# An antibody Fv against bacterial ribose 5-phosphate isomerase B

The binder covers a surface of bacterial ribose 5-phosphate isomerase B made of a helix rich in charged residues, the neighboring strands and nearby loops. The structures are computed, and every effect on binding comes from a calculated assessment of the interface rather than an experiment.

Target sequence: MTPSRIVFATDHAGYPLKETLKQYLQDKGVDIVDTGAFSEDVVDYPEIMRKGAAAVLEYGCLGIFLGGSGNGEAIAANKVSGIRAAVVWSEETAKLARAHNDANVMCLGGRLIDPDMAKKCSDVFLSTAFEGGRHEKRVKDLE

Starting Fv: VH: QVQLLESGAELARPGASVKLSCKASGYTSTSSIFQWVRQRPGQGLEWIGAIFPGNGKTRYSQKFKGKATLTADTSSSTASMQLSSLASEDSAVYYCAREEHPYDYWGQGTSVTVSS VL: DIQMTQSPSSLSASLGGKVTITCKANQDVGYGLAWYQHKPGKGPRLLIYYVDDLHSGISSRFSGSGSGRDYSFSISNLEPEDAATYYCLQRLRGRFTFGGGTKLEIK

Here is the predicted structure of the unmutated complex.
């Protein structure tokens, strides 16, 4: 099951990969909400991440946030109540972000992850459901 | 440019139901959100609810649960709101809106008058 | 539902002047805050989203600020067409709430 809408947010370092993934997912019929950045010019990434997080919560959809390594983006996003952001670098980490942790934001390192791997991670992230069960209590305790 | 075509004014008796429609033209996305807002005479704007794209999920203001029912037909880009058990306080102008971020498109409003 | 308290409920101001309208939420709404203009006989018009981002085609005379629970909206260099009712709208988690509105008259 592919979600109908995805929120993107990036700093300047993640901008090229963001544009690649936007096109890839648009070609698959996914509706994109792009909250920036819109160029490689240096930006204040915490504000962009918070606006992206607001969009994720508003639409009740998943988000893909990007930066140099993805760590700062995940930290900033996780400061927003209701966001569960996970840094992803492989298909397995994308799967477990969703399946075990009900992550609603995947964070990618635009300077680190190969574009083909990023596409695979996106496919896995968007298609993997939260398993619930024993994981539900731990995820709830993060709130 | 997206334009919204709203159904015409409605006159109804107390206890009846009416169905308002809102059709989007131009470029449309199956993921676009339709929202409904009303304004009673002399009052401010009130959010009624929204229907979310892709999965048909609805969200309602607590005040309008049971009063309003939202549906959408993605093939015709049409959203509908049924108002049930109408009372005089439901007399208002009803607006639809369609969001295709970053754009926000609003109708001109549909009048509903409930009178005995 | 989140409650938004908007003040003042009405304002009168002179051409060329500046006005400020405030909204207070009963809980943290973060960046999920927008401002709308509404004139009789027309649909509402989005001015500002995400607290401080101007919507396409909106004059920079309009501005927004705030965080957490406290938000402000200002119009500078008032023009006759600014006469309208203004609303804040919180959009957190897709459950929207308008403030009570502020009617602006230009004298």
């Amino acid at each position: 099951m592919t979600p109908s809408r995805i929120v993107f947010a990036t700093d300047h370092a993640g901008y090229p990969l963001k544009e690649t993934l936007k096109q890839y997912l648009q070609d698959k019929g996914v509706d994109i909400v792009d909250t920036g950045a819109f160029s490689e010019d240096v930006v204040d990434y915490p504000e962009i991440m918070r606006k992206g997080a607001a969009a994720v919560l508003e639409y009740g959809c998943l988000g893909i946030f990007l930066g140099g390594s993805g760590n700062g983006e995940a930290i900033a996003a996780n400061k927003v109540s209701g966001i569960r952001a996970a840094v992803v670098w492989s298909e397995e980490t994308a799967k477990l972000a969703r399946a075990h942790n009900d992550a609603n934001v995947m964070c990618l390192g635009g300077r680190l992850i190969d574009p083909d791997m990023a596409k695979k991670c996106s496919d896995v992230f968007l298609s993997t459901a939260f398993e619930g069960g024993r994981h539900e209590k731990r995820v709830k305790d993060l709130e | 440019q997206v334009q919204l075509l709203e159904s015409g004014a409605e006159l109804a008796r107390p206890g009846a139901s009416v169905k308002l429609s809102c059709k989007a033209s131009g470029y449309t996305s199956t993921s676009s959100i339709f929202q409904w807002v009303r304004q009673r005479p002399g009052q401010g704007l009130e959010w009624i609810g929204a229907i979310f794209p892709g999965n048909g999920k609805t969200r309602y203001s607590q005040k309008f649960k049971g009063k309003a029912t939202l549906t959408a037909d993605t093939s015709s880009s049409t959203a509908s709101m049924q108002l049930s058990s109408l009372a005089s306080e439901d007399s208002a102008v009803y607006y639809c809106a369609r969001e295709e971020h970053p754009y926000d498109y609003w109708g001109q409003g549909t009048s509903v008058t409930v009178s005995s | 539902d989140i409650q938004m308290t908007q003040s003042p409920s009405s304002l009168s101001a002179s051409l060329g002047g500046k006005v400020t309208i405030t909204c207070k939420a009963n809980q943290d709404v973060g960046y999920g805050l927008a401002w709308y203009q509404h004139k009789p006989g027309k649909g509402p018009r989005l001015l500002i989203y995400y607290v401080d981002d101007l919507h396409s085609g909106i004059s920079s005379r309009f501005s927004g600020s705030g965080s957490g629970r406290d938000y402000s909206f200002s119009i500078s260099n008032l023009e006759p067409e600014d006469a309208a009712t203004y609303y804040c709208l919180q959009r957190l988690r897709g459950r929207f709430t308008f403030g009570g509105g502020t009617k602006l008259e230009i004298k």

Numbering is sequential along each chain, not by an antibody scheme. Each trial modifies the baseline, meaning the best design so far, and is compared with it.

## Contacts along the target helix

Trial 1 replaces heavy-chain I with V at position 33, where the isoleucine rests against target Y59. The variant ranks about the same and is not kept. Valine makes no steady contact, and light-chain F96 loses touch with target E58, suggesting that neither contact is essential.

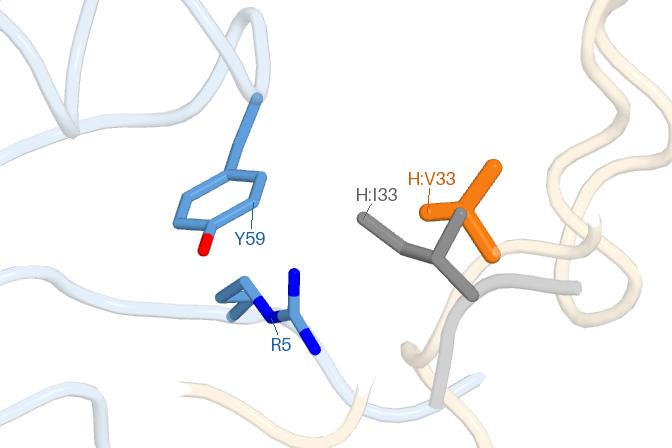
Heavy-chain I to V at position 33, with the old side chain gray, the new one orange, and target R5 and Y59 blue. Each close-up shows one of several predicted models, with close polar atoms joined by dashes; the description keeps to bonds found in a majority of the models.

Trial 2 combines heavy-chain R to D at position 59 with light-chain Y to T at position 31. The arginine hydrogen-bonds to the backbone of target E58, and the tyrosine lies across target E47, R50 and K51. The pair ranks far worse, with no reliable binding pose. Charge repulsion near E58 or lost aromatic packing could be responsible.

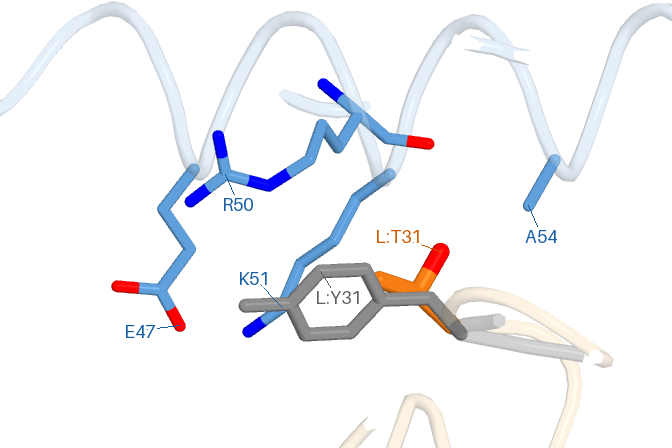
Light-chain Y to T at position 31, overlaid on the baseline pose beside target E47, R50, K51 and A54.

Trial 3 makes the light-chain replacement D to L at position 52. The aspartate forms a salt bridge with target K51 but sits near the like-charged target E47. The calculation strongly disfavors leucine and cannot place the Fv confidently. The salt bridge probably outweighs any repulsion.

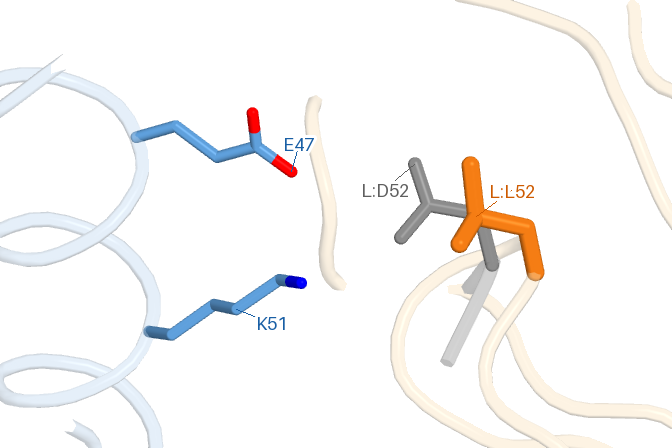
Light-chain D to L at position 52, with target E47 and K51.

In trial 4, light-chain G to N at position 94 alters a residue that only grazes target L57 and E58. The variant is expected to be a much weaker binder. Its pose is uncertain, so contacts offer no explanation, though the loop may need glycine's small size or backbone freedom.

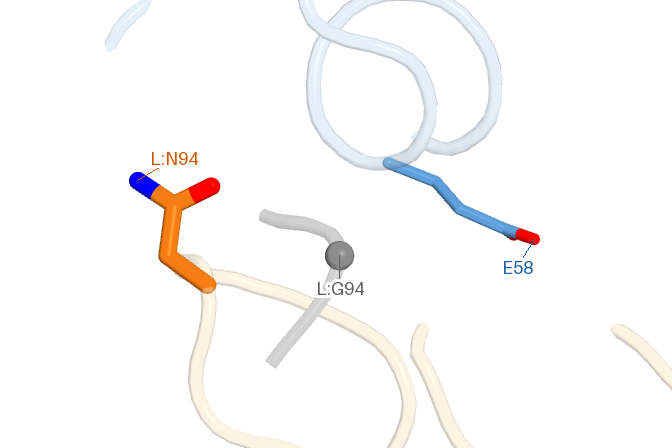
Light-chain G to N at position 94, overlaid on the baseline pose near target E58.

Trial 5 pairs heavy-chain S to Q at position 31 with light-chain Y to K at position 50. The serine touches target S4 and D31 and shares a backbone hydrogen bond with target R5; the tyrosine leans on target K51. This design ranks far worse, and no dependable complex emerges. Glutamine may crowd the strands, or lysine may repel K51.

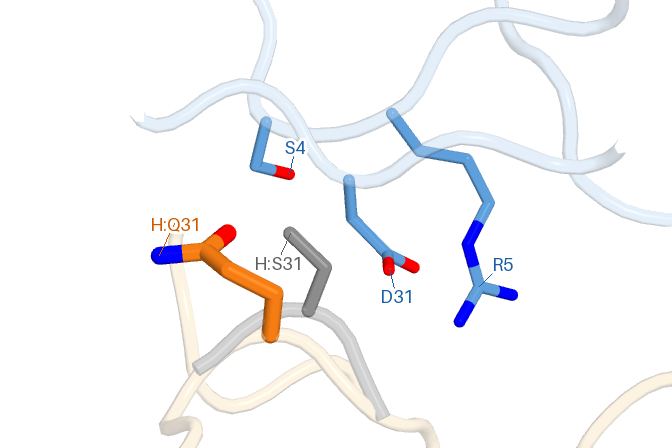
Heavy-chain S to Q at position 31, overlaid on the baseline pose with target S4, R5 and D31.

## The light-chain loops and the interface rim

Trial 6 makes two light-chain replacements, R to V at position 93 and G to H at position 94. The arginine lies against target L57 and hydrogen-bonds to the target S81 backbone, while the glycine skims L57 and E58. The result ranks worse. Valine hardly reaches L57, and histidine meets target G60. Heavy-chain H101 gains a hydrogen bond to target Y59, but heavy-chain S31 loses its backbone bond to target R5. The gains apparently do not offset the losses.

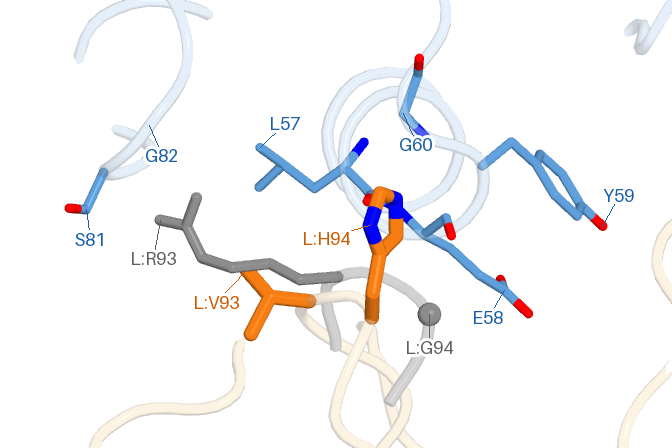
Light-chain R to V at position 93 and G to H at position 94, near target L57, E58, G60 and S81.

Trial 7 joins heavy-chain G to N at position 54 with light-chain G to R at position 94. The first glycine lightly touches target S4, the second target L57 and E58. The calculation disfavors the pair. Asparagine finds no steady partner, arginine only brushes L57, and heavy-chain S31 stops packing against target D31. Every variant lacking light-chain G94 falls behind, consistent with a preference for glycine, although only trial 4 isolates that position.

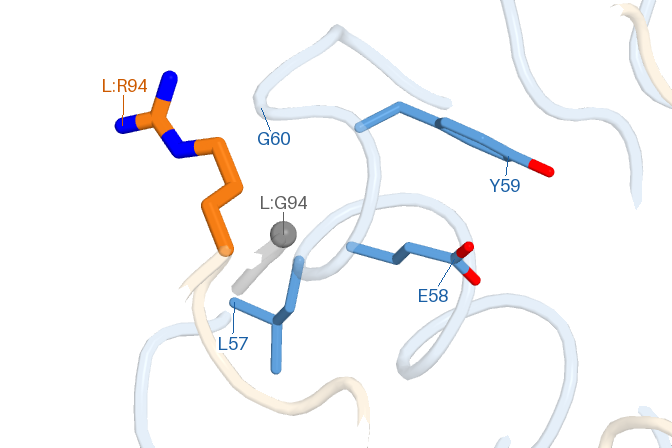
Light-chain G to R at position 94, with target L57, E58, Y59 and G60.

Trial 8 tests light-chain Y to D at position 50, where the ring lies against target K51. A much weaker binder is expected, and the pose is unreliable. With both charges now faring poorly here, aromatic packing along the target lysine is plausibly what matters.

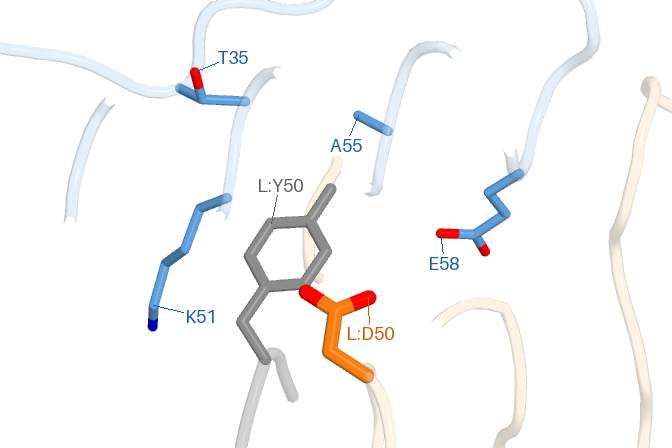
Light-chain Y to D at position 50, with target T35, K51, A55 and E58.

Trial 9 combines light-chain D to R at position 53 and R to K at position 91. The old residues form salt bridges with target K51 and E58, respectively, and the arginine also packs against E58. The combination is heavily disfavored by the calculation, with no trustworthy pose. Charge reversal beside K51 is a likely cause, though lysine's shorter reach toward E58 could contribute.

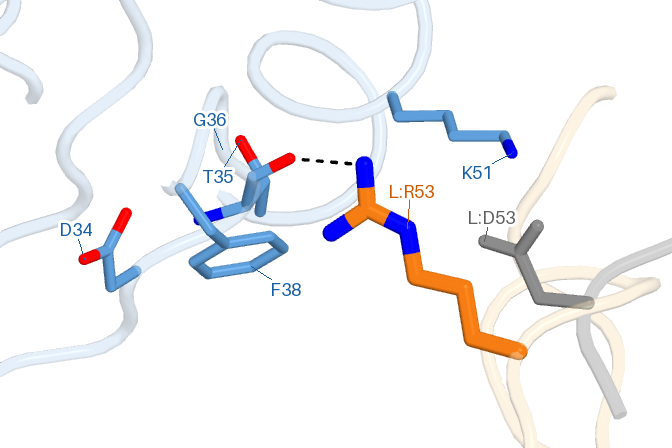
Light-chain D to R at position 53, near target D34, T35, F38 and K51.

## Packing and charge around the helix

Trial 10 introduces light-chain F to N at position 96, whose ring contacts target E58. The ranking is essentially unchanged, and the starting design remains the baseline. Asparagine has no lasting target contact, so the ring appears dispensable.

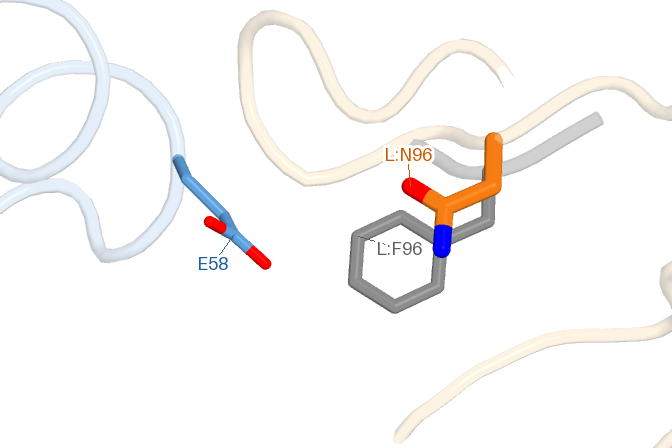
Light-chain F to N at position 96, with target E58.

Trial 11 makes heavy-chain F to I at position 52, where phenylalanine sits against target Y59. The variant ranks better and becomes the baseline. Isoleucine only grazes Y59, while heavy-chain S32 and H101 gain hydrogen bonds to target R5 and Y59, respectively. Heavy-chain E99 is no longer close to target E58, though heavy-chain S31 loses its backbone bond to target R5 and its packing against target D31. The smaller side chain may let neighboring loops settle with less repulsion.

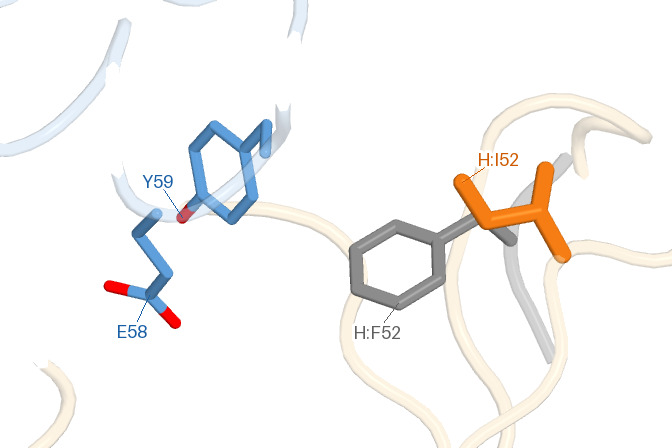
Heavy-chain F to I at position 52, with target E58 and Y59.

In trial 12, light-chain D to E at position 52 lengthens the acid that pairs with target K51 near target E47. It ranks far worse, and the Fv has no convincing placement. Since leucine also fares badly, this site seems to require aspartate's length as well as its charge.

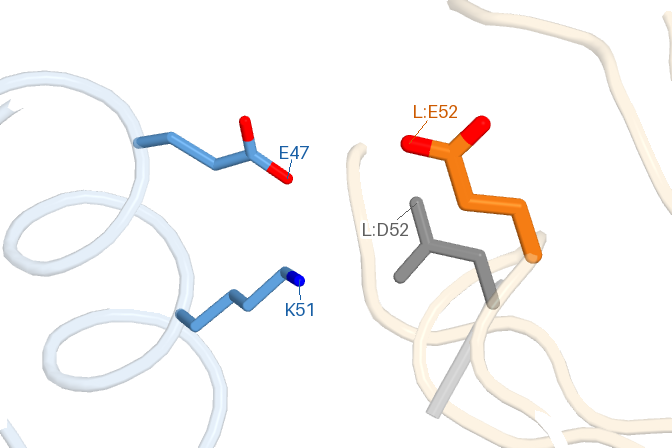
Light-chain D to E at position 52, with target E47 and K51.

## The helix end and its neighboring loops and strands

Trial 13 tests light-chain L to F at position 92, where leucine has no steady target contact. The calculation favors the replacement, which joins the baseline. Phenylalanine lightly touches target L57 and S81, and heavy-chain S31 trades a hydrogen bond with target D31 for packing. The larger ring may fill space at the rim, although such light contacts explain little.

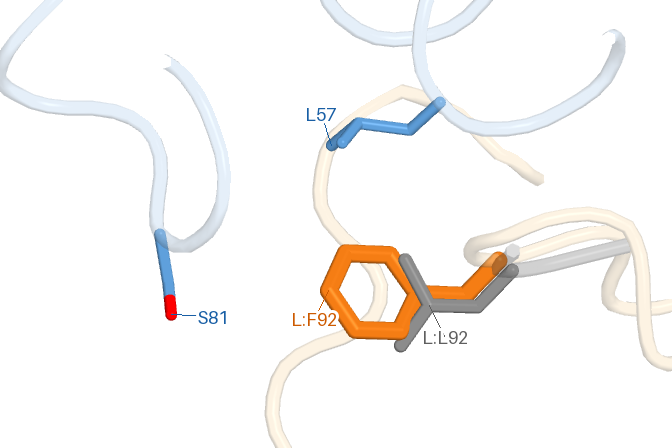
Light-chain L to F at position 92, with target L57 and S81.

Trial 14 makes heavy-chain T to S at position 30, where threonine just reaches target P3. Predicted binding is about the same, so the baseline stands. Serine gives up that contact, which probably contributes little.

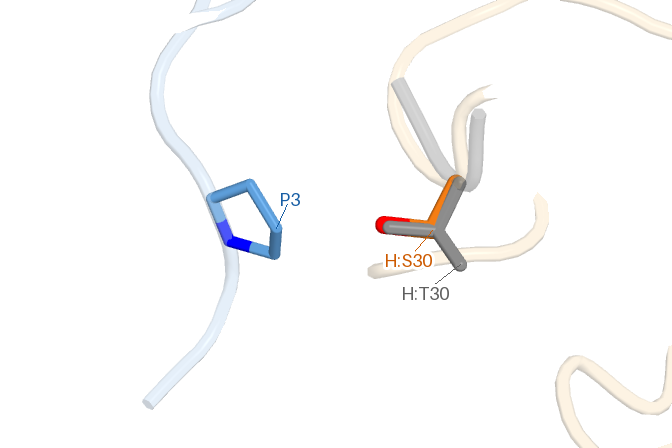
Heavy-chain T to S at position 30, with target P3.

Trial 15 tries light-chain R to P at position 93. In this baseline, the arginine rests on target L57 and hydrogen-bonds to both the backbone and side chain of target S81. The variant is expected to be a far weaker binder, and its pose is unresolved. Proline cannot donate those bonds and may distort the loop.

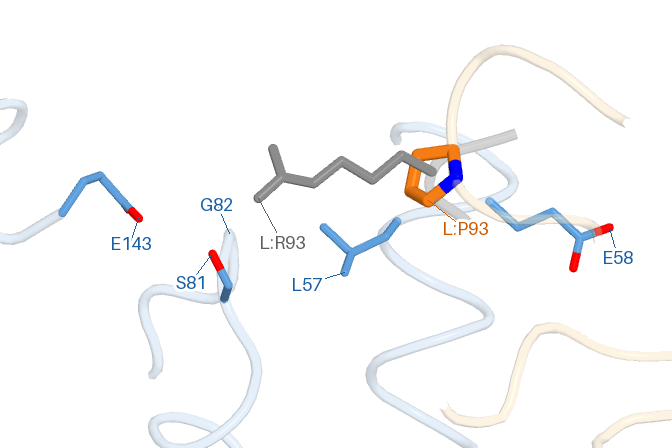
Light-chain R to P at position 93, near target L57, E58, S81 and G82.

Trial 16 returns to the ring beside target E58 with light-chain F to G at position 96. The design ranks far worse. Glycine makes no stable contact, although heavy-chain S31 gains a hydrogen bond to target D31 and light-chain Y50 meets target A55. Asparagine loses the same E58 contact without penalty on the earlier baseline, so excess loop flexibility is a likelier cause than lost packing.

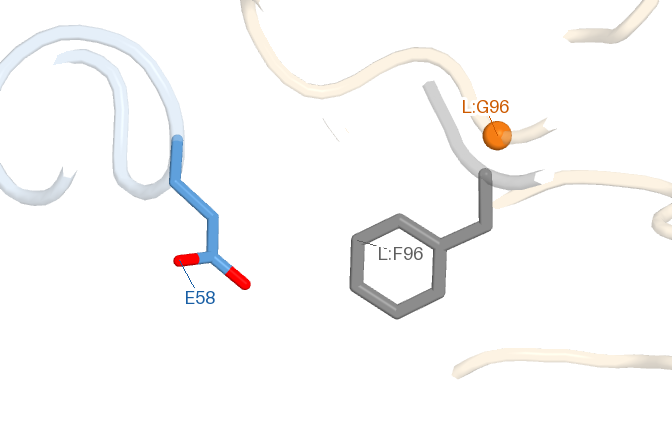
Light-chain F to G at position 96, with target E58.

Trial 17 pairs heavy-chain S to T at position 32 with heavy-chain E to T at position 99. The serine hydrogen-bonds to target R5; the glutamate forms a salt bridge with R5 and both packs against and hydrogen-bonds to target Y59. The pair ranks better and is kept. Heavy-chain T32 has no steady contact, and T99 only brushes Y59.

Elsewhere, heavy-chain Y27 gains a hydrogen bond to target D31, and heavy-chain S31 gains backbone and side-chain bonds to R5 while losing its packing against D31. Heavy-chain H101 and light-chain R93 each lose a hydrogen bond, to target Y59 and S81 respectively. A better fit of the first heavy-chain loop may explain the gain, but neither replacement can be credited alone.

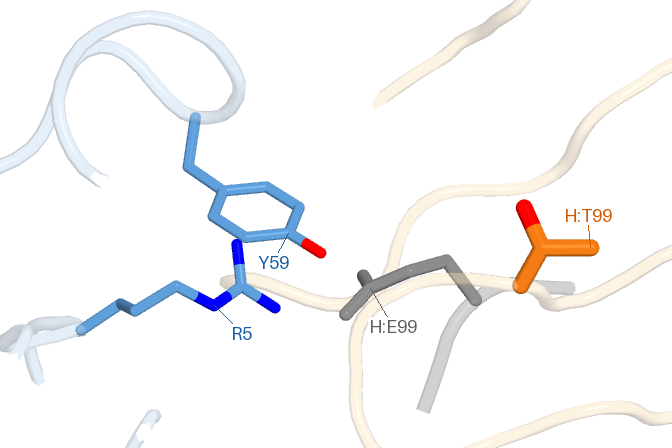
Heavy-chain E to T at position 99, with target R5 and Y59.

## The whole interface

The best design comes from trial 17 and ranks far better than the start. It carries heavy-chain T32, I52 and T99 and light-chain F92.

Final Fv: VH: QVQLLESGAELARPGASVKLSCKASGYTSTSTIFQWVRQRPGQGLEWIGAIIPGNGKTRYSQKFKGKATLTADTSSSTASMQLSSLASEDSAVYYCARTEHPYDYWGQGTSVTVSS VL: DIQMTQSPSSLSASLGGKVTITCKANQDVGYGLAWYQHKPGKGPRLLIYYVDDLHSGISSRFSGSGSGRDYSFSISNLEPEDAATYYCLQRFRGRFTFGGGTKLEIK

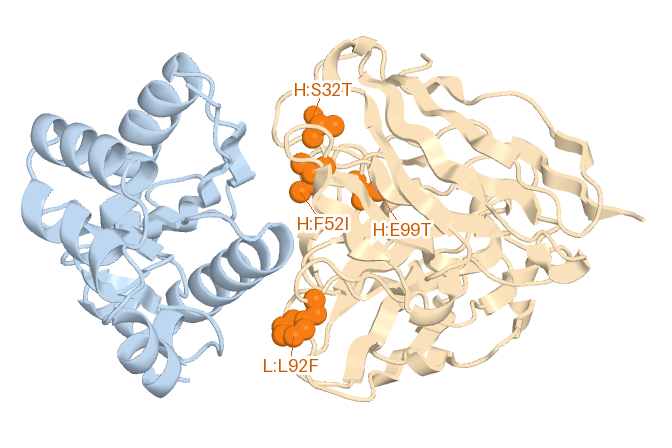
The final complex, with the target pale blue, the binder pale orange, and side chains that differ from the start as orange spheres.

Along the helix, the predictions favor surrounding target K51 with aromatics and short acids: light-chain Y31, Y50, D52 and D53. Long hydrogen-bond donors suit the helix end, where light-chain R91 pairs with target E58, heavy-chain R59 meets the E58 backbone, and light-chain R93 reaches the target S81 backbone. On the strands, polar heavy-chain Y27, S29 and S31 bond to target D31, with S31 also holding target R5. Heavy-chain I33, E100 and H101 border target Y59.

The predicted gains come with smaller side chains at heavy-chain positions 52 and 99, the latter tested only alongside T32, and an aromatic at light-chain position 92. The calculation argues against disturbing the partners of target K51, even by lengthening an acid, and against proline at light-chain position 93, replacing light-chain G94, or glycine at light-chain position 96.